The target is a CHAT domain-containing protein from Cyanophyceae, and the sequence used here may be just one domain of it.

Target sequence: MSIPRIKSSPNILGGAYGNGNAKTGQIPLPATIKEVSAISNTFLNTVNLIESAFSFSATEVQTPKHNILHLATHAEFNGNPNTSFIYFGNGDTVSLSNIKDWKMSNIDLIVLSACQTGSGKLGNGIEILGFGYQVQLAGAKASIASLWKVNDEGTQALMKSFYENVKIGDRPTSEALRQAQIDTIHSQQFSHPFYWSAFILIGSGL

The site is largely helical and rich in polar and charged side chains, with neighboring loops and strands completing its surface. The binder is an antibody Fv, made of a heavy and a light variable domain.

Starting sequences: VH: EVQLQESGPSLVKPSQTLSLTCSVTGDSVTDLFWSWIRKFPGNKLEYMGYISFSGRTQYHPSLKSRISITRDTSKNQYYLQLNSVTTEDTATYYCASGNLAVWGAGTTVTVSS VL: DIVLTQSPATLSVTPGDSVSLSCRASQSIDKSLHWYQQKSHESPRLLIKYASQSMSGIPSRFSGSGSGTDFTLSINSVETEDFGMYFCQQSKTSIYTFGGGTKLEIK

Computed backbone of the complex, before any changes:
């Protein structure tokens, strides 16, 4: 059985942009801050970049030093990879088509924990598969991202449970995500499939 | 800002159960992992275990048969219970955040008859 | 099961001296090594996490280095408030372990 595993003591780079920007239609996501704080409470081997300190350049400099990259932020998927963006706290963006230029050879898992915003229509599964493909080209082994808009609190709840299951269970990435989905079902607040079925794992050894 | 305060008895007799409370302010007890650590005479520190977001626990193997860490979300507290204590359990007990970045003040427990 | 060995057990210095405290792990822990200060009658205070990352509010005279099995906490120009116990702690395993400590005392 060759299923990718996250090491029990991962080195995690967390980025959180929760403030938003009314000029770009970004509503505040305060759970992003709590999300990366919970990760650093769970895994002491964590560097967190918060709000304006969460720039693309700071993230890029830190990427080689970590094996998990966790982005808790705003994103906009609109059907075109060149104009679909991941946002950073200082105003930087990375298009889905340009992710391949981000050197991620040390990254075992990149997590895009994003609440999608904007007036464009949601992409179909092509943008999410494109994200997975682009991070593979960038050197990452696997990715987790959402298939559709999920609210800030539901995203945070699922991600907390995911990392808890990584730490406690010493289990494959896919099993940790599956258990987090089960835990979310039992939470009552987020038991509807809308919240937990949005997130998929994409990568080698799935 | 998270603050932690231990409470409980300062003296416990051998063979009894040691019970300590950690009161948490500034965050919910369900939002983080929470730990218990003790410091023996002679400055030796021992990590005793933790309770997770969902209430799951992990314990030091040498304590696993007699330790219990629990919580009460309505009181925003978590607890240490150590059964069948001996004089070797005399120590200062600390509660702390899961990443050990924030510690309580500590409470000294003496086990003697 | 990871043993951390700190040396020296006691380090006597004069304020203004620069010192290095050693922590050695029984097996590689990559950079999963953290440094704490504990003064008399106080709880431990996290100084350096992940071998070299200073916590917010920690004076710049404290720095950490190392990877694998050998780690160092450096204090440039020791001040009188720096005297006390220093512990290393590993987070490679889910049940953490601590070193035996180094006492930094006035000469």
């Amino acid at each position: 059985m060759s299923i990718p595993r996250i090491k029990s003591s991962p080195n995690i780079l967390g980025g959180a942009y929760g403030n938003g920007n009314a000029k770009t239609g970004q509503i505040p996501l305060p759970a992003t801050i709590k999300e990366v704080s919970a990760i650093s409470n769970t895994f002491l081997n964590t560097v967190n970049l918060i709000e304006s300190a969460f720039s693309f350049s700071a993230t890029e400099v830190q990427t080689p030093k970590h094996n998990i990259l966790h982005l808790a932020t705003h994103a906009e998927f609109n059907g075109n990879p060149n104009t679909s963006f991941i946002y950073f706290g200082n105003g930087d963006t990375v298009s889905l088509s340009n992710i391949k230029d981000w050197k991620m050879s040390n990254i075992d898992l990149i997590v895009l924990s994003a609440c999608q915003t904007g007036s464009g229509k949601l992409g179909n599964g092509i943008e999410i598969l494109g994200f997975g493909y682009q991070v593979q080209l960038a050197g990452a082994k696997a990715s987790i991202a959402s298939l559709w808009k999920v609210n800030d609190e539901g995203t945070q709840a699922l991600m907390k449970s995911f990392y808890e299951n990584v730490k406690i269970g010493d289990r494959p990435t896919s099993e940790a995500l599956r258990q987090a989905q089960i835990d979310t079902i039992h939470s009552q607040q987020f038991s509807h499939p809308f919240y937990w079925s949005a997130f998929i794992l994409i990568g080698s050894g799935l | 800002e998270v603050q932690l305060q231990e409470s409980g008895p300062s003296l416990v007799k051998p063979s009894q159960t040691l019970s300590l409370t950690c009161s948490v302010t500034g965050d919910s007890v369900t939002d983080l992992f929470w730990s218990w650590i003790r410091k023996f005479p002679g400055n030796k520190l021992e990590y005793m275990g933790y309770i997770s977001f969902s209430g799951r626990t992990q314990y030091h193997p040498s304590l696993k048969s007699r330790i219990s860490i629990t919580r009460d979300t309505s009181k925003n507290q978590y607890y240490l219970q150590l059964n069948s204590v001996t004089t070797e359990d005399t120590a200062t007990y600390y509660c702390a955040s899961g990443n050990l970045a924030v510690w309580g003040a500590g409470t000294t427990v003496t086990v003697s008859s | 099961d990871i043993v951390l060995t700190q040396s020296p057990a006691t380090l006597s210095v004069t304020p203004g001296d620069s010192v290095s405290l050693s922590c050695r792990a029984s097996q590689s822990i990559d950079k999963s090594l953290h440094w704490y200060q504990q003064k008399s009658h106080e709880s431990p205070r996290l100084l350096i996490k992940y071998a070299s990352q200073s916590m917010s509010g920690i004076p710049s005279r404290f720095s950490g280095s190392g990877s694998g099995t050998d780690f160092t906490l450096s204090i440039n120009s020791v001040e009188t408030e720096d005297f006390g116990m220093y512990f290393c702690q590993q987070s490679k395993t889910s049940i953490y372990t601590f070193g035996g400590g180094t006492k930094l005392e006035i000469k």

Numbering runs sequentially along each chain and follows no antibody scheme. Binder residues are labelled heavy or light, and all others belong to the target. Structures and binding effects alike are computed, not measured, and may be mistaken. Each step mutates the parent, the best design so far, and is compared with it.

At the start, the heavy chain faces the target's helices around Asn41 and from Lys160 to Ile168. The light chain meets Ser9, Asn11 and the stretch from Leu44 to Thr46.

In terms of predicted binding, heavy Phe53→Val is a large setback from the parent. The phenylalanine, in CDR-H2, rests against target Ala38, Lys160 and Glu164, and with valine the complex cannot be placed reliably. A flat ring can cover the carbon stems of lysine and glutamate, and the short, branched valine probably lacks that reach. The parent stays.

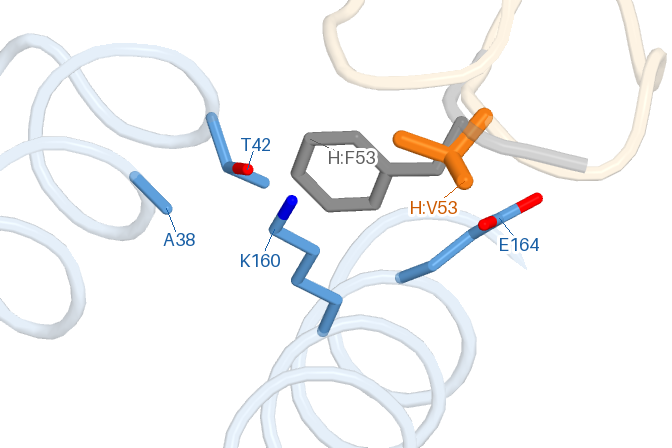
Heavy Phe53→Val near target Ala38, Thr42, Lys160 and Glu164, with the old side chain gray, the new one orange and target residues blue. Each close-up shows one of several predicted models, with close polar atoms joined by dashes; the text follows the consensus of the predictions, so the two can differ.

Here is what heavy Arg56→Asn does to the binder: it lowers predicted affinity. This CDR-H2 arginine forms a salt bridge with target Glu164, hydrogen bonds to Asn165 and lies against Ile168, though it also sits near the like charge of Arg171. The variant has no dependable pose. Asparagine is polar but short and neutral, so losing the salt bridge is a likely cost. Arginine is retained.

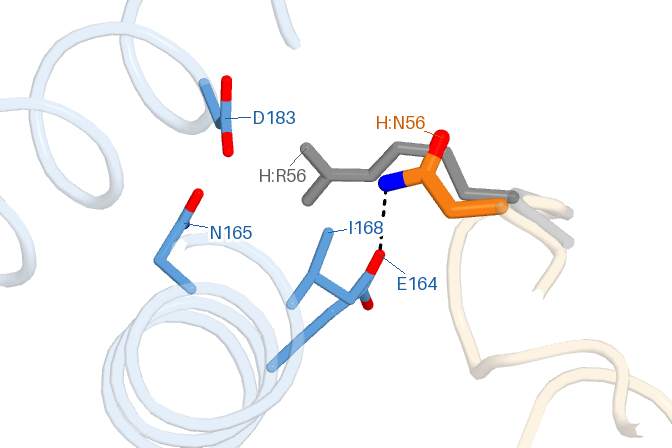
Heavy Arg56→Asn beside target Glu164, Asn165, Ile168 and Asp183.

Against the target, the heavy Arg56→Leu form is predicted to perform far worse than the parent. Its position on the target is again uncertain. Leucine might suit Ile168, but it offers neither a charge to Glu164 nor a hydrogen bond to Asn165. Both replacements suggest that arginine's long, charged side chain is worth more than any relief from repulsion by Arg171, and the parent keeps it.

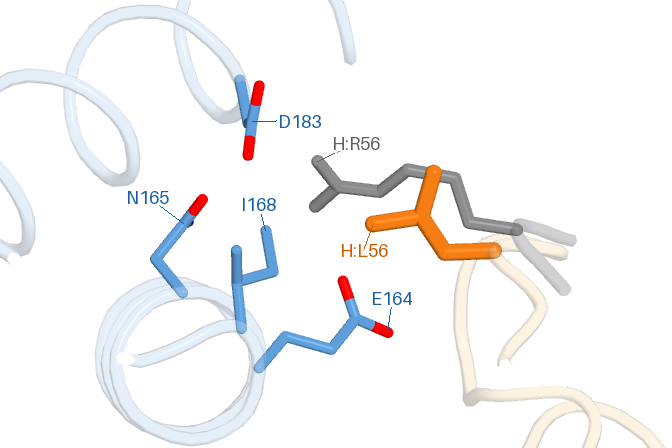
Heavy Arg56→Leu beside target Glu164, Asn165, Ile168 and Asp183.

For modelled binding, heavy Leu32→Pro falls a long way behind the parent. The leucine, in CDR-H1, leans on target Asn41, and the proline variant yields no trustworthy arrangement. Proline restricts the backbone and removes an amide hydrogen. It may therefore distort the loop just where the neighboring heavy Phe33 makes a backbone hydrogen bond to Asn41. The mutation is dropped.

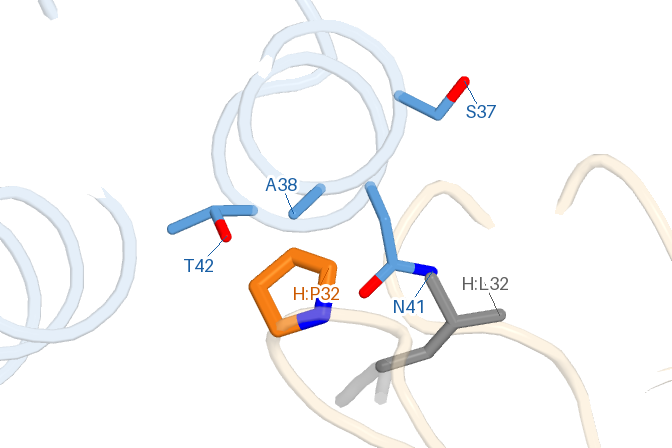
Heavy Leu32→Pro, laid onto the parent's pose, with target Ser37, Ala38, Asn41 and Thr42.

Heavy Phe33→Trp raises the binder's predicted affinity. Besides its backbone bond to Asn41, this CDR-H1 phenylalanine touches target Thr42, Glu164 and Lys167. Tryptophan preserves all of this, extends the packing to Asn41 and Ile168, and adds a hydrogen bond to Thr42. The larger ring system, with its NH donor, seems well matched to a patch that mixes carbon surface with a hydroxyl group.

Elsewhere, light Tyr96 gains a hydrogen bond to Lys167, and heavy Arg56 is no longer close to Arg171. Heavy Tyr50 loses its contact with Lys167, and light Tyr50 its hydrogen bond to Asn11. This variant becomes the parent.

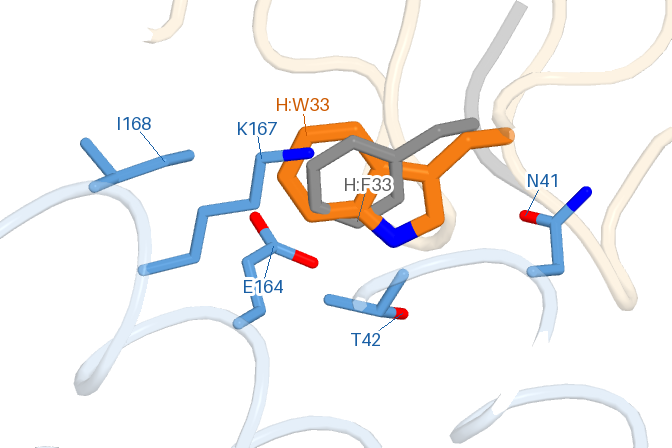
Heavy Phe33→Trp among target Asn41, Thr42, Glu164, Lys167 and Ile168.

The light Ser32→Ala form performs on a par with the parent in the prediction. In the current parent this CDR-L1 serine only grazes target Ser9, and alanine does the same. The hydroxyl appears to contribute little here. With nothing gained, serine stays.

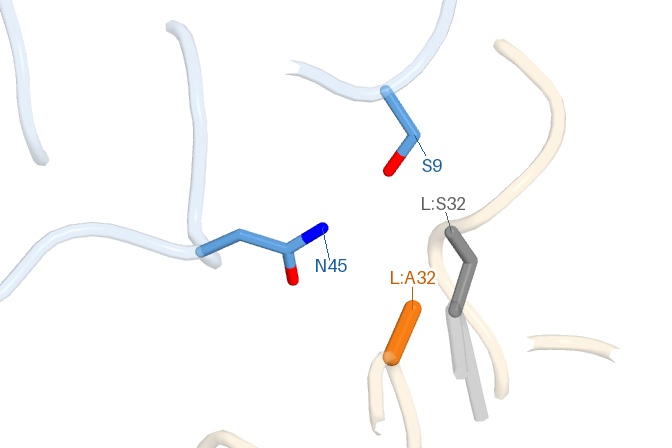
Light Ser32→Ala near target Ser9 and Asn45.

In terms of computed binding, heavy Ser52→Asp is a severe loss relative to the parent. The serine, in CDR-H2, sits against target Glu164 and hydrogen bonds to it, whereas the aspartate variant has no well-defined pose. Aspartate replaces a small donor with a larger, negatively charged group next to another carboxylate. Crowding and repulsion could both contribute. The parent is unchanged.

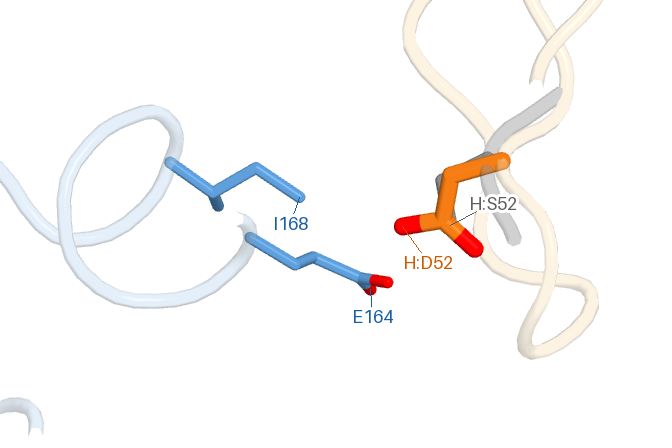
Heavy Ser52→Asp, laid onto the parent's pose, with target Glu164 and Ile168.

Heavy Asp31→Thr brings predicted affinity down. In the parent, this CDR-H1 aspartate forms salt bridges with target Lys34 and Lys160. Threonine merely brushes Lys160, and the bond from light Tyr96 to Lys167 also disappears. A neutral hydroxyl is apparently a poor substitute for a negative charge between lysines, so aspartate remains.

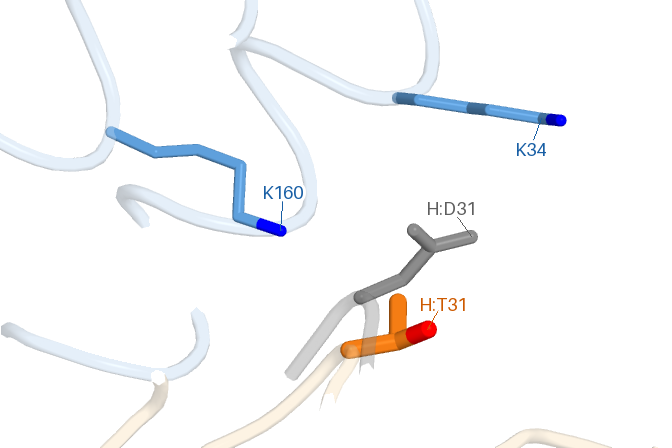
Heavy Asp31→Thr beside target Lys34 and Lys160.

Against the target, the heavy Gly98→Gln form is expected to do far worse than the parent. The glycine, in CDR-H3, makes only faint contact with target Asn41. Glutamine presses against that residue, but the adjacent heavy Asn99 loses its backbone-to-backbone hydrogen bond with it. Light Tyr96 also loses its bond to Lys167, while light Tyr50 recovers the one to Asn11. The added side chain probably keeps the loop's backbone from approaching closely, a cost that extra packing does not repay. Glycine is kept.

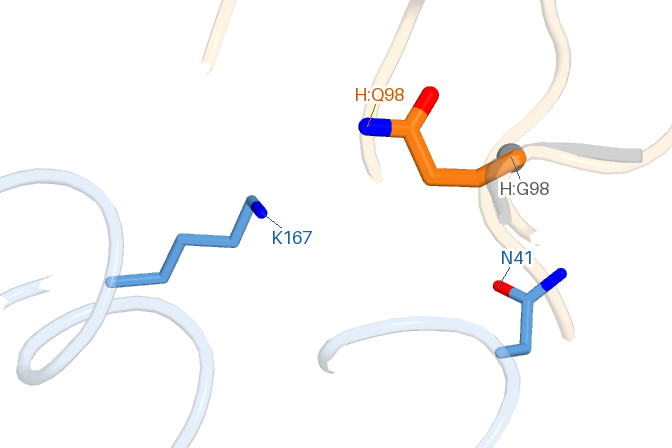
Heavy Gly98→Gln with target Asn41 and Lys167.

As far as predicted binding goes, heavy Asp31→Trp is a move backward from the parent. Tryptophan spreads over target Lys34, Gln156 and Lys160, but gives up the aspartate's salt bridges. Since a small polar residue and a large aromatic one both fall short, charge seems to matter more here than contact area. The mutation is set aside.

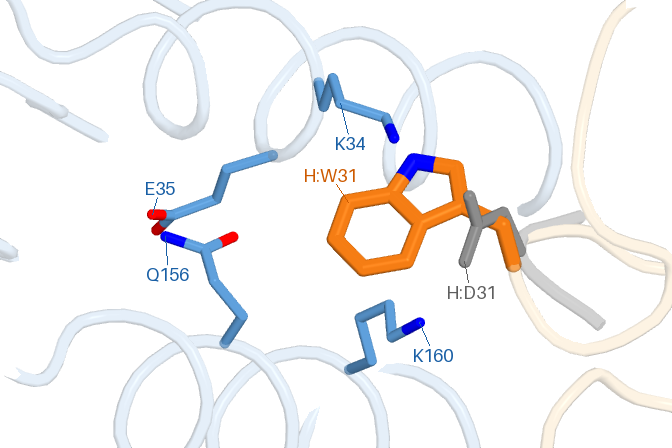
Heavy Asp31→Trp among target Lys34, Glu35, Gln156 and Lys160.

The effect of heavy Phe53→His is to reduce modelled affinity. In the current parent, phenylalanine lies against target Lys160. Histidine touches Lys160 and Glu164, and hydrogen bonds to the backbone of the former and to the latter. Light Tyr50 gains a bond to Asn11 and the light Lys92 backbone one to Ser8, while heavy Ser54 loses its backbone bond to Glu164.

The new bonds do not translate into a better result, and the contacts alone do not settle why. Taken with valine, histidine suggests that this position prefers a large nonpolar ring. Phenylalanine stays.

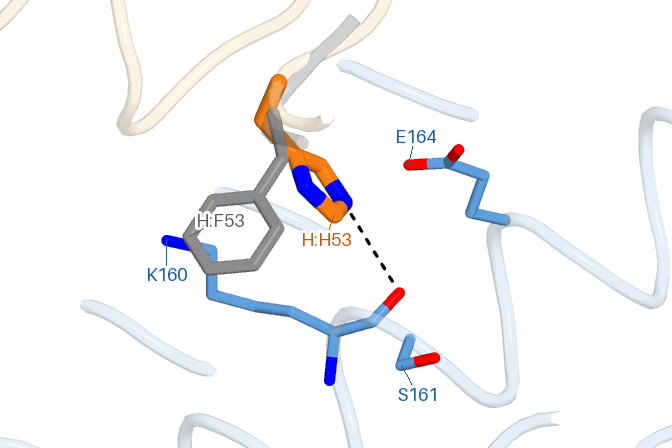
Heavy Phe53→His beside target Lys160, Ser161 and Glu164.

The heavy Ser52→Asn form is predicted to perform much worse than the parent. Serine's close hydrogen bond to target Glu164 gives way to a complex with no reliable pose. Asparagine is neutral and can donate hydrogen bonds, so charge repulsion cannot account for both results at this position. Tight space that suits a small hydroxyl is the more consistent explanation. Serine is retained.

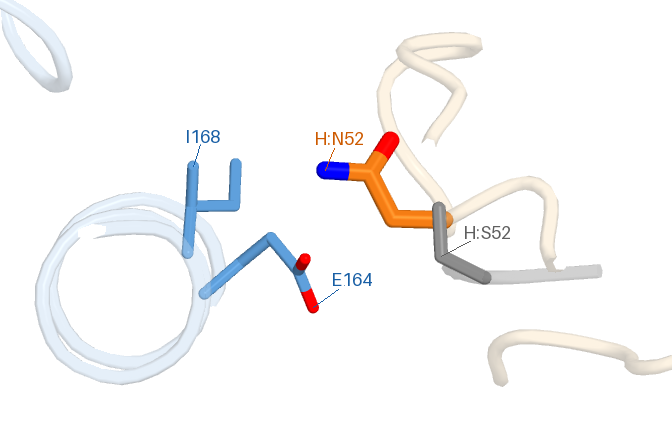
Heavy Ser52→Asn with target Glu164 and Ile168.

In terms of predicted binding, light Ser91→Asp is an improvement over the parent. This CDR-L3 serine has no persistent target contact in the parent, and aspartate only skims Leu44. No new salt bridge or hydrogen bond to the target appears, so the contacts leave the gain unexplained. The variant becomes the parent.

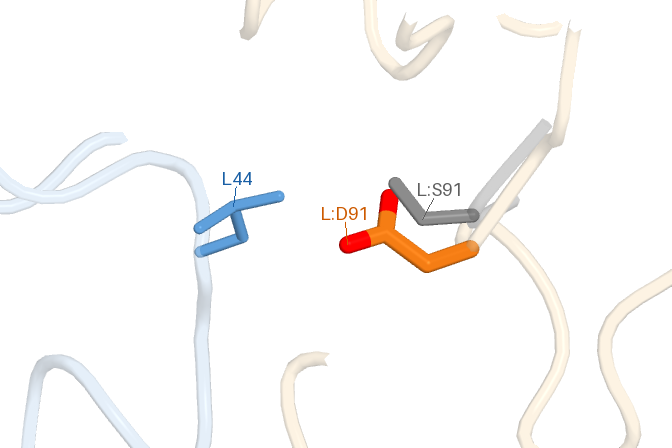
Light Ser91→Asp near target Leu44.

Light Asp30→Leu leaves expected affinity about where it was. Both side chains make only glancing contact with target Ser9. Swapping a charged residue for a hydrophobic one with so little effect suggests that this CDR-L1 position is peripheral. The mutation is not carried forward.

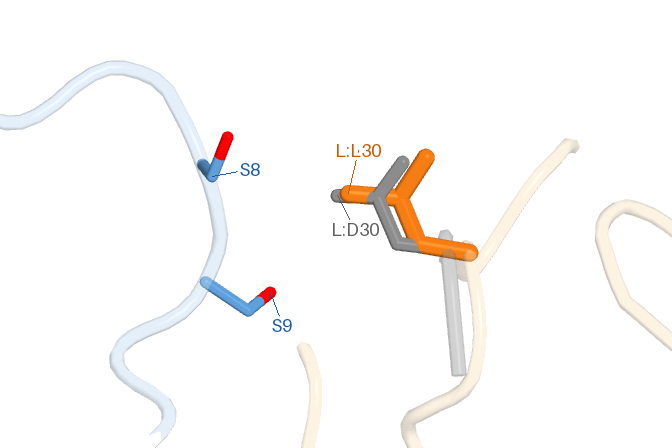
Light Asp30→Leu near target Ser8 and Ser9.

The best design overall carries heavy Phe33→Trp and light Ser91→Asp. It is predicted to bind far better than the starting design, with moderate confidence in the modelled interface.

Final sequences: VH: EVQLQESGPSLVKPSQTLSLTCSVTGDSVTDLWWSWIRKFPGNKLEYMGYISFSGRTQYHPSLKSRISITRDTSKNQYYLQLNSVTTEDTATYYCASGNLAVWGAGTTVTVSS VL: DIVLTQSPATLSVTPGDSVSLSCRASQSIDKSLHWYQQKSHESPRLLIKYASQSMSGIPSRFSGSGSGTDFTLSINSVETEDFGMYFCQQDKTSIYTFGGGTKLEIK

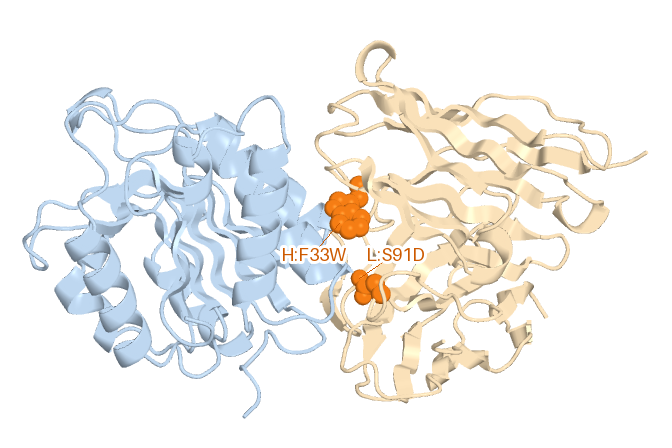
The whole final complex, with the target pale blue, the binder pale orange and side chains that differ from the start as orange spheres.

The predictions favor a binder that grips the target's helices through its heavy-chain loops. Heavy position 33 does best with tryptophan, which spans Thr42, Glu164, Lys167 and Ile168 and hydrogen bonds to Thr42. Heavy 31 wants a negative charge for Lys34 and Lys160, and heavy 53 a nonpolar aromatic ring against Ala38 and Lys160. Target Glu164 is best served by the small hydroxyls of heavy Ser52 and Ser54 together with the long, positive heavy Arg56. Around Asn41, the models favor heavy Leu32 and Gly98, with backbone hydrogen bonds from heavy Trp33 and Asn99.

On the light chain, His34, Leu46 and Lys49 gather around target Leu44, and Tyr96 bonds to Lys167. Aspartate is favored at light 91 for reasons that remain unclear, while light 30 and 32 tolerate the substitutions tried. The predictions argue against proline at heavy 32, added bulk at heavy 52 or 98, a smaller or more polar residue at heavy 53, and giving up the charge at heavy 31 or 56.